The binder covers a largely helical surface of a DUF3253 domain-containing protein, where leucines and valines lie among charged side chains, next to a loop carrying aspartate and glutamate.

Target sequence: MSGASSPGRDGERSRLLAHVRREPHPGGVADVDEVLERTIGALLDQRRPDASICPSEAARAVDPEGWRELMPAARAAAGRLAAAGEAEVTQGGEVVDVATARGPVRVRRPR

Starting nanobody sequence: EVQLVESGGGVVQPGRSLRLSCAASGFTLSRYIMHWVRQAPGKGLEWIGNIYLVGVTDYNPSLKSLVTISRDDSTNTLYLQMNSLRAEDTAIYYCARITSLLRDSPNDYWGKGTLVTVSS

The predicted pose of the binder on its target:
Amino acid sequence: MSGASSPGRDGERSRLLAHVRREPHPGGVADVDEVLERTIGALLDQRRPDASICPSEAARAVDPEGWRELMPAARAAAGRLAAAGEAEVTQGGEVVDVATARGPVRVRRPR
Amino acid sequence: EVQLVESGGGVVQPGRSLRLSCAASGFTLSRYIMHWVRQAPGKGLEWIGNIYLVGVTDYNPSLKSLVTISRDDSTNTLYLQMNSLRAEDTAIYYCARITSLLRDSPNDYWGKGTLVTVSS
């Protein structure tokens, strides 16, 4: 019998994860918006000063299997960082407003 | 083979601090989201917090001022620092590799746990 866990243990752990995901927690697992902002910052700080990232890199770092569902939140997090003067959102190297931009964007530290 | 082995539990007096360790083998800790979870006697599982791939941490708000999660990538070891321990912190403490908070995953792994007893 292969597998990481028995059905009973998998069920208990799955119920924990579902419970955590559905209950609001200030600063907890369900508060993904703050985590995405901090993740974008950490990714930028770990790169060369002139580097940019895609918001999907932050989404994947937070949830590698469910990252597509996080994309609107990741873009919004990039927008909040830009509004705070901590990042710039770009398309084709030009700074844009993430709220009105269509299509893929990149995020970088301000010049 | 993926293995998670917790250690550092035992009996401690209220008000003291304790650091738990989780030695990981079969995978690189910094490539996965790692969690600490506990279960008090007669109660359900309670999420303590996690550490993301890039080192960002997040905590259960009710525990945030009392706990700190860190990892040492050179020893592939996850840590839970607990301060100002109380009787209600008596529990089995587990480390877990949990891939997604939005989706169940067959690749989630749990350690066997380490018992912490906070008693006078």

All structures and binding outcomes here are computed, not measured. Numbering runs sequentially along each chain rather than by an antibody scheme. Each mutant is made from the current lead, initially the starting nanobody, and compared with it. Swaps carry forward only when a mutant takes the lead.

## Mutant 1

Q: How does S100W, in the binder's CDR3 loop, alter recognition of the target?

A: Predicted recognition worsens sharply. Serine hydrogen-bonds to target D63, whereas with tryptophan the binder cannot be placed reliably. The site probably suits a small hydroxyl-bearing residue and lacks room for a bulky ring.

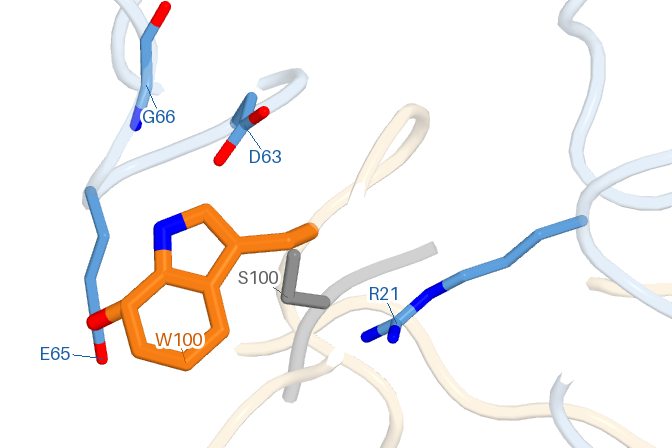
S100W is shown with the old side chain gray, the new one orange, and target R21, D63, E65 and G66 blue. Dashes in these pictures mark polar contacts in a single prediction; the description keeps to bonds found in a majority of the models.

## Mutant 2

Q: Is I98T, in CDR3, likely to strengthen binding?

A: Yes, binding is predicted to improve, and this becomes the current lead. The smaller, more polar threonine still rests against target L17. Binder W47 and L53 gain contacts with target H25 and P64 respectively, while binder V54 leaves target A42, so the benefit may be indirect.

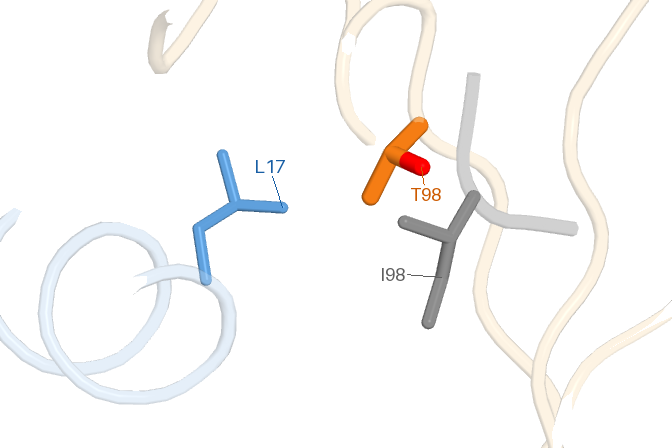
I98T beside target L17.

## Mutant 3

Q: Does L53M+S105Y cost us anything in binding?

A: Yes, predicted binding drops. In CDR2, methionine lies against target A61 and P64, as leucine does. In CDR3, position 105 trades a faint contact with target E65 for one with S14, and binder L101 gains target R21. These contacts do not explain the loss.

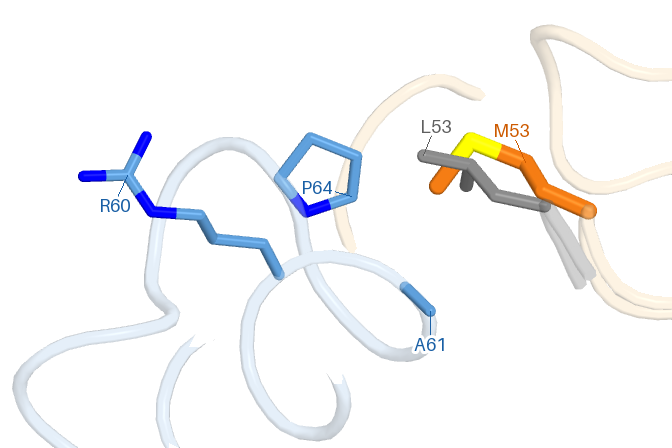
L53M with target R60, A61 and P64.

## Mutant 4

Q: How does I33V+T99I affect recognition?

A: Modelled recognition is essentially unchanged. Either residue at CDR1 position 33 only grazes target V62. In CDR3, isoleucine loses threonine's hydrogen bond to target E65 but stays against it, suggesting that this bond is dispensable.

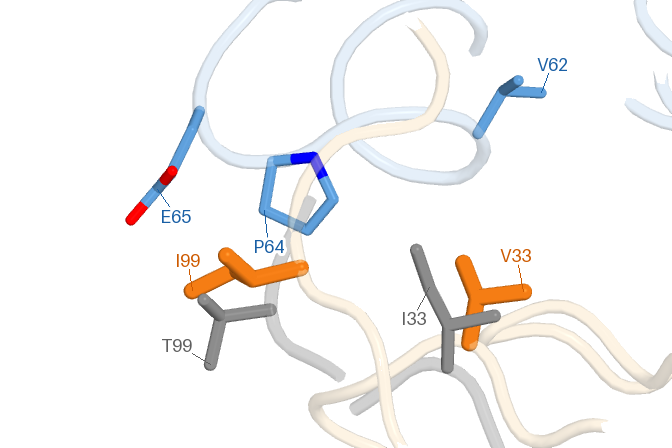
I33V+T99I with target V62, P64 and E65.

## Mutant 5

Q: Is D104S+S105T, in CDR3, likely to tighten binding?

A: No, the prediction is neutral. Serine 104 brushes target S14, where aspartate has no steady partner, and position 105 still skims target E65. The binder shifts, its L101 gaining target R21 and its T98 losing target L17. Both swapped positions appear peripheral.

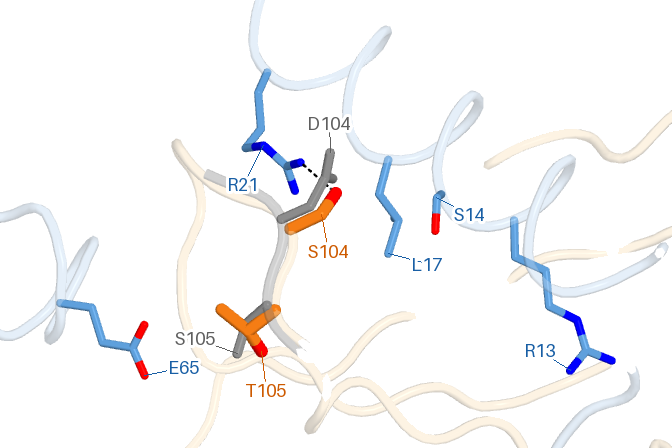
D104S+S105T with target S14, L17, R21 and E65.

## Mutant 6

Q: Does T99N+R103L, in CDR3, carry a binding cost?

A: No, computed binding holds. Asparagine preserves threonine's hydrogen bond to target E65. Leucine gives up arginine's salt bridge to target E69 and settles against E65 and G66, while binder P61 gains target G28. The new packing may offset the lost charge pair.

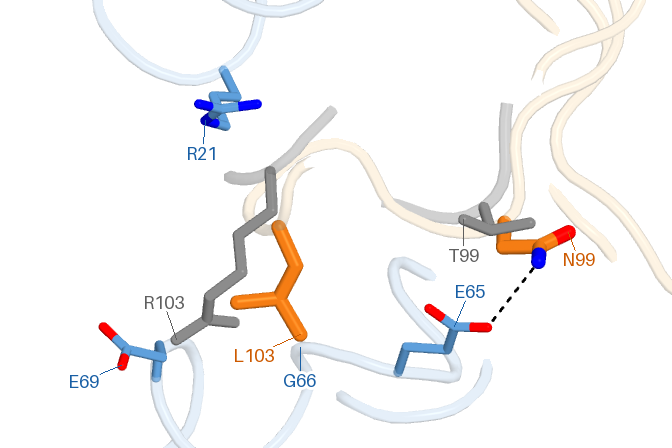
T99N+R103L with target E65, G66 and E69.

## Mutant 7

Q: What does V56S+L102V do to recognition?

A: Predicted recognition becomes far worse, and no dependable pose emerges. In the current lead, V56 in CDR2 rests on target R38, while L102 in CDR3 touches target E69 and makes a backbone hydrogen bond with D63. Both swaps remove nonpolar surface, and either or both could be responsible.

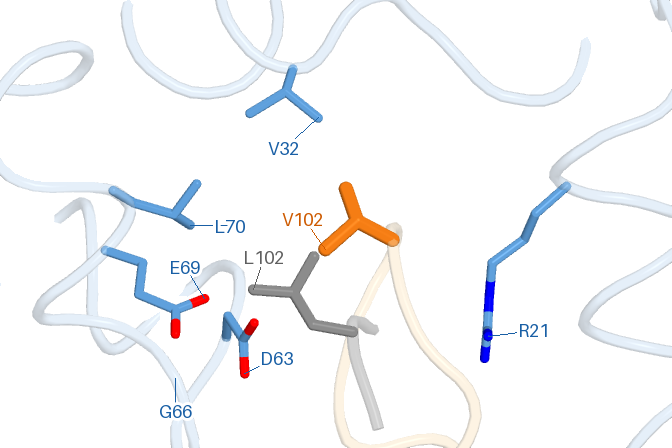
L102V with target D63, G66, E69 and L70.

## Mutant 8

Q: Should R103W, in CDR3, strengthen binding?

A: No, it is expected to be neutral. The salt bridge to target E69 gives way to a glancing contact with R22. The binder shifts and sheds contacts with target L16, L17 and H25. Why this costs so little is unclear.

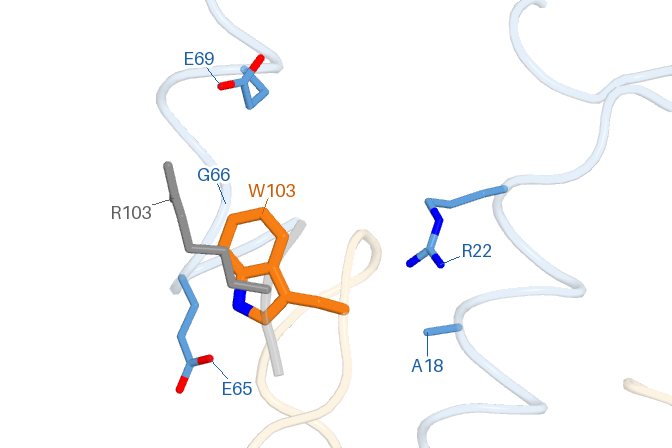
R103W with target R22, E65 and E69.

## Mutant 9

Q: Does R103K cost any binding?

A: No, predicted binding holds. Lysine keeps the positive charge but only skims target R21 and E69, and binder D58 approaches the similarly charged target D31. Arginine's salt bridge to E69 again looks optional.

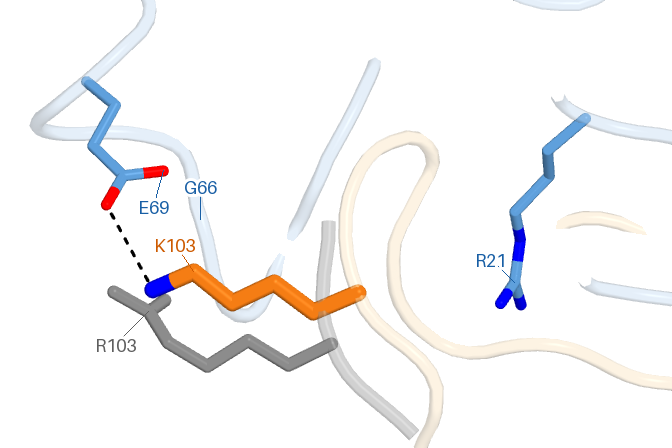
R103K with target R21, G66 and E69.

## Mutant 10

Q: How does Y59R+A96K alter recognition?

A: Recognition is predicted to worsen. Neither position 59 in CDR2 nor 96 in CDR3 steadily touches the target, before or after. Yet the pose moves, separating binder V37 and T98 from target L16 and L17. One or both long, charged side chains may disturb the binder's own shape.

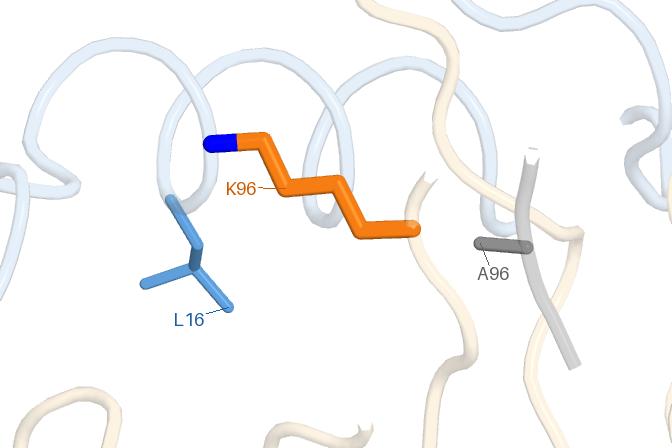
A96K with target L16.

## Mutant 11

Q: Is Y59H+S105D likely to strengthen binding?

A: No, little change is predicted. Position 59 remains off the interface. Aspartate 105 brings a negative charge near target E65, which serine merely grazes, but binder R103 gains a hydrogen bond to that glutamate's backbone, perhaps balancing the repulsion.

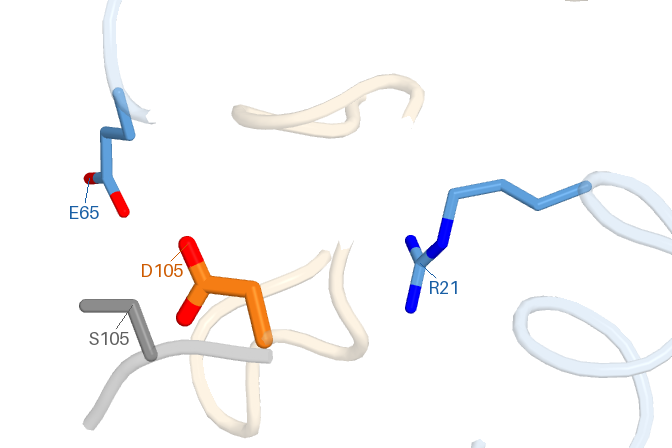
S105D with target R21 and E65.

## Mutant 12

Q: Does L101I, in CDR3, cost us anything?

A: No, it brings a large predicted gain in binding and becomes the current lead. Isoleucine keeps leucine's backbone hydrogen bond with target D63 and adds packing against V32 and D63. Binder V56 also reaches target T39. Since the two residues are isomers, branching closer to the backbone probably fits this spot better.

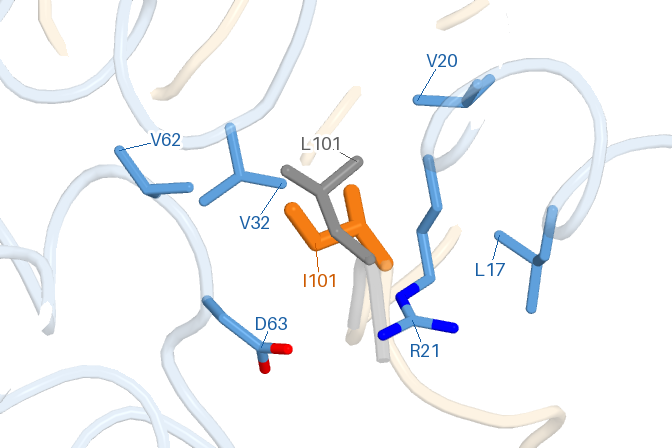
L101I with target V20, R21, V32 and D63.

## Mutant 13

Q: How does I33Y+Y52F change recognition?

A: Modelled recognition deteriorates greatly, leaving the pose uncertain. In the current lead, I33 in CDR1 grazes target V62, and Y52 in CDR2 lies against target V35 and V62. A ring at 33 may crowd this patch, or the hydroxyl at 52 may matter. The pair cannot separate these explanations.

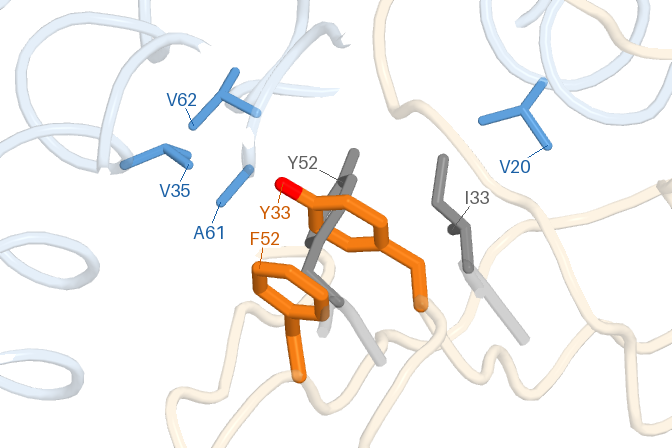
I33Y+Y52F with target V20, V35, A61 and V62.

## Mutant 14

Q: Is L102I, in CDR3, likely to improve binding?

A: No, it is predicted to be neutral. Isoleucine retains the backbone hydrogen bond with target D63 and packing against D63, G66 and E69. Leucine's contacts with target R21 and L70 disappear, as does binder I101's with target V32, so that contact alone probably does not explain the gain from L101I.

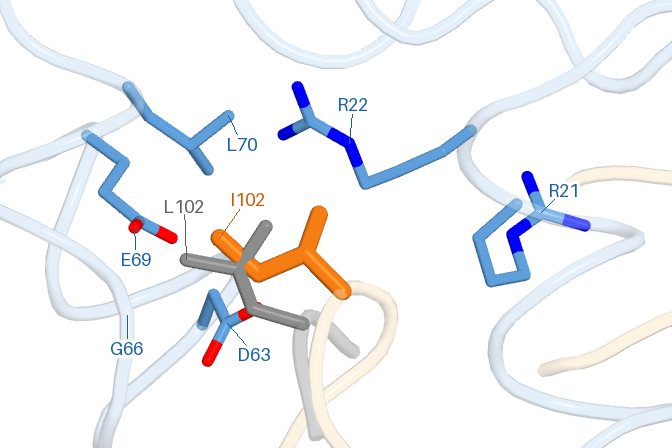
L102I with target R21, D63, G66, E69 and L70.

## Mutant 15

Q: Does Y52W, in CDR2, come at a cost?

A: Yes, computed binding weakens. Tryptophan covers target V35 and V62 as tyrosine does, but its neighbours rearrange. Binder V54 moves from target A61 to T39 and A42, binder V56 loses target T39, and binder D58 forms a salt bridge with target R38. The larger ring may push CDR2 into a poorer fit.

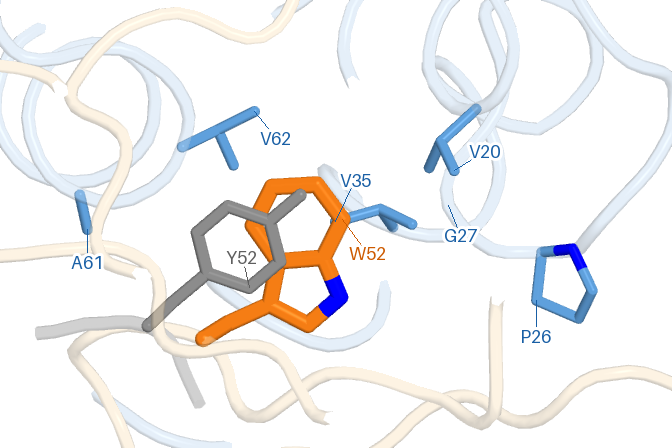
Y52W with target V35, A61 and V62.

## Mutant 16

Q: How does V54S+S100T alter recognition?

A: Predicted recognition improves, making this the current lead. In CDR2, position 54 exchanges packing against target A61 for a backbone hydrogen bond with Q46. In CDR3, threonine keeps serine's hydrogen bond to target D63 and, being a methyl group larger, also meets E65.

The pose shifts too. Binder I33 gains target P64, binder T99 trades packing on target E65 for a bond between their backbones, and binder I101 loses its packing against target D63. Neither swap can be credited alone.

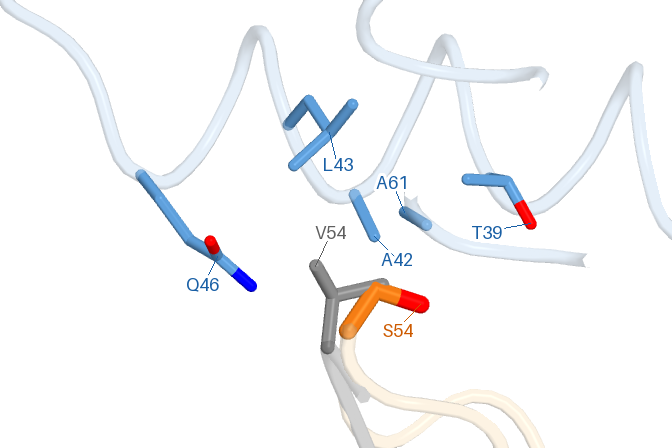
V54S with target L43, Q46 and A61.

## Mutant 17

Q: Is S54A, in CDR2, likely to strengthen binding?

A: No, predicted binding is about the same, so serine stays. Alanine keeps the backbone hydrogen bond with target Q46 and touches L43, suggesting that the hydroxyl is unnecessary. As the pose shifts, binder H35, L45 and V56 gain target L17, L16 and T39 respectively, while binder W110 loses target L16.

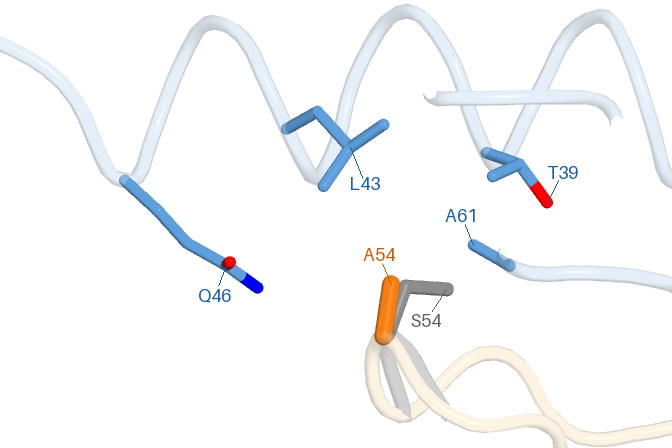
S54A with target T39, L43 and Q46.

## Mutant 18

Q: Does S54H cost us any binding?

A: Yes, binding is expected to weaken. Histidine rests against target A61, as valine does, and lacks serine's backbone hydrogen bond with target Q46. Larger side chains may keep the loop from making that bond.

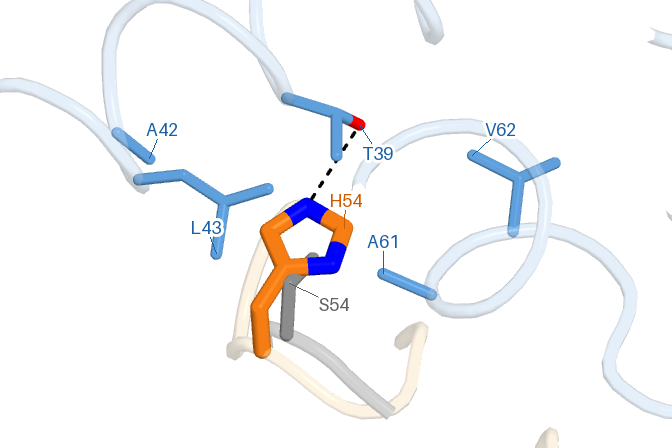
S54H with target L43, A61 and V62.

## What the predictions favor

The best design carries I98T+L101I+V54S+S100T. It is predicted to bind far better than the starting nanobody, with a confidently modelled interface.

Final sequence: EVQLVESGGGVVQPGRSLRLSCAASGFTLSRYIMHWVRQAPGKGLEWIGNIYLSGVTDYNPSLKSLVTISRDDSTNTLYLQMNSLRAEDTAIYYCARTTTILRDSPNDYWGKGTLVTVSS

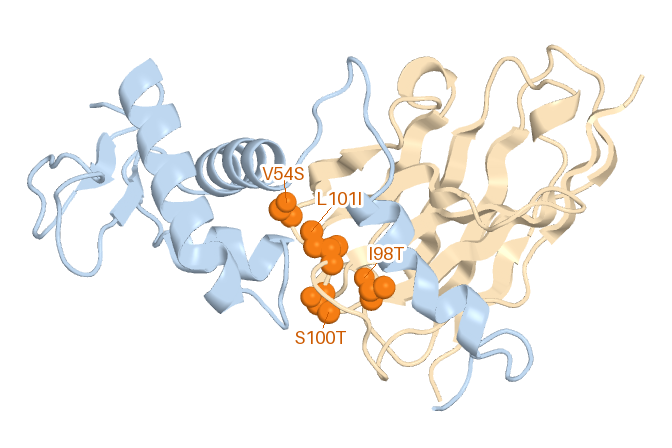
The whole final complex, with the target pale blue, the binder pale orange, and side chains that differ from the start as orange spheres.

In the models, CDR3 holds the target's acidic stretch from D63 to E69. The predictions favor threonine at binder position 98, a small hydroxyl-bearing residue at 100, isoleucine at 101, and leucine or isoleucine at 102. Positions 99 and 103 tolerate varied chemistry.

In CDR2, they favor tyrosine at 52 against target V35 and V62, and serine or alanine at 54 near target Q46. Binder L53 and V56 supply further packing, while framework L45, W47 and W110 cover the target helix from E12 to V20.

The swaps to avoid are tryptophan at 52 or 100 and histidine at 54. L53M+S105Y, V56S+L102V, Y59R+A96K and I33Y+Y52F are also disfavored, though only as pairs. Overall, the predictions for this target favor small adjustments of shape and polarity over added bulk.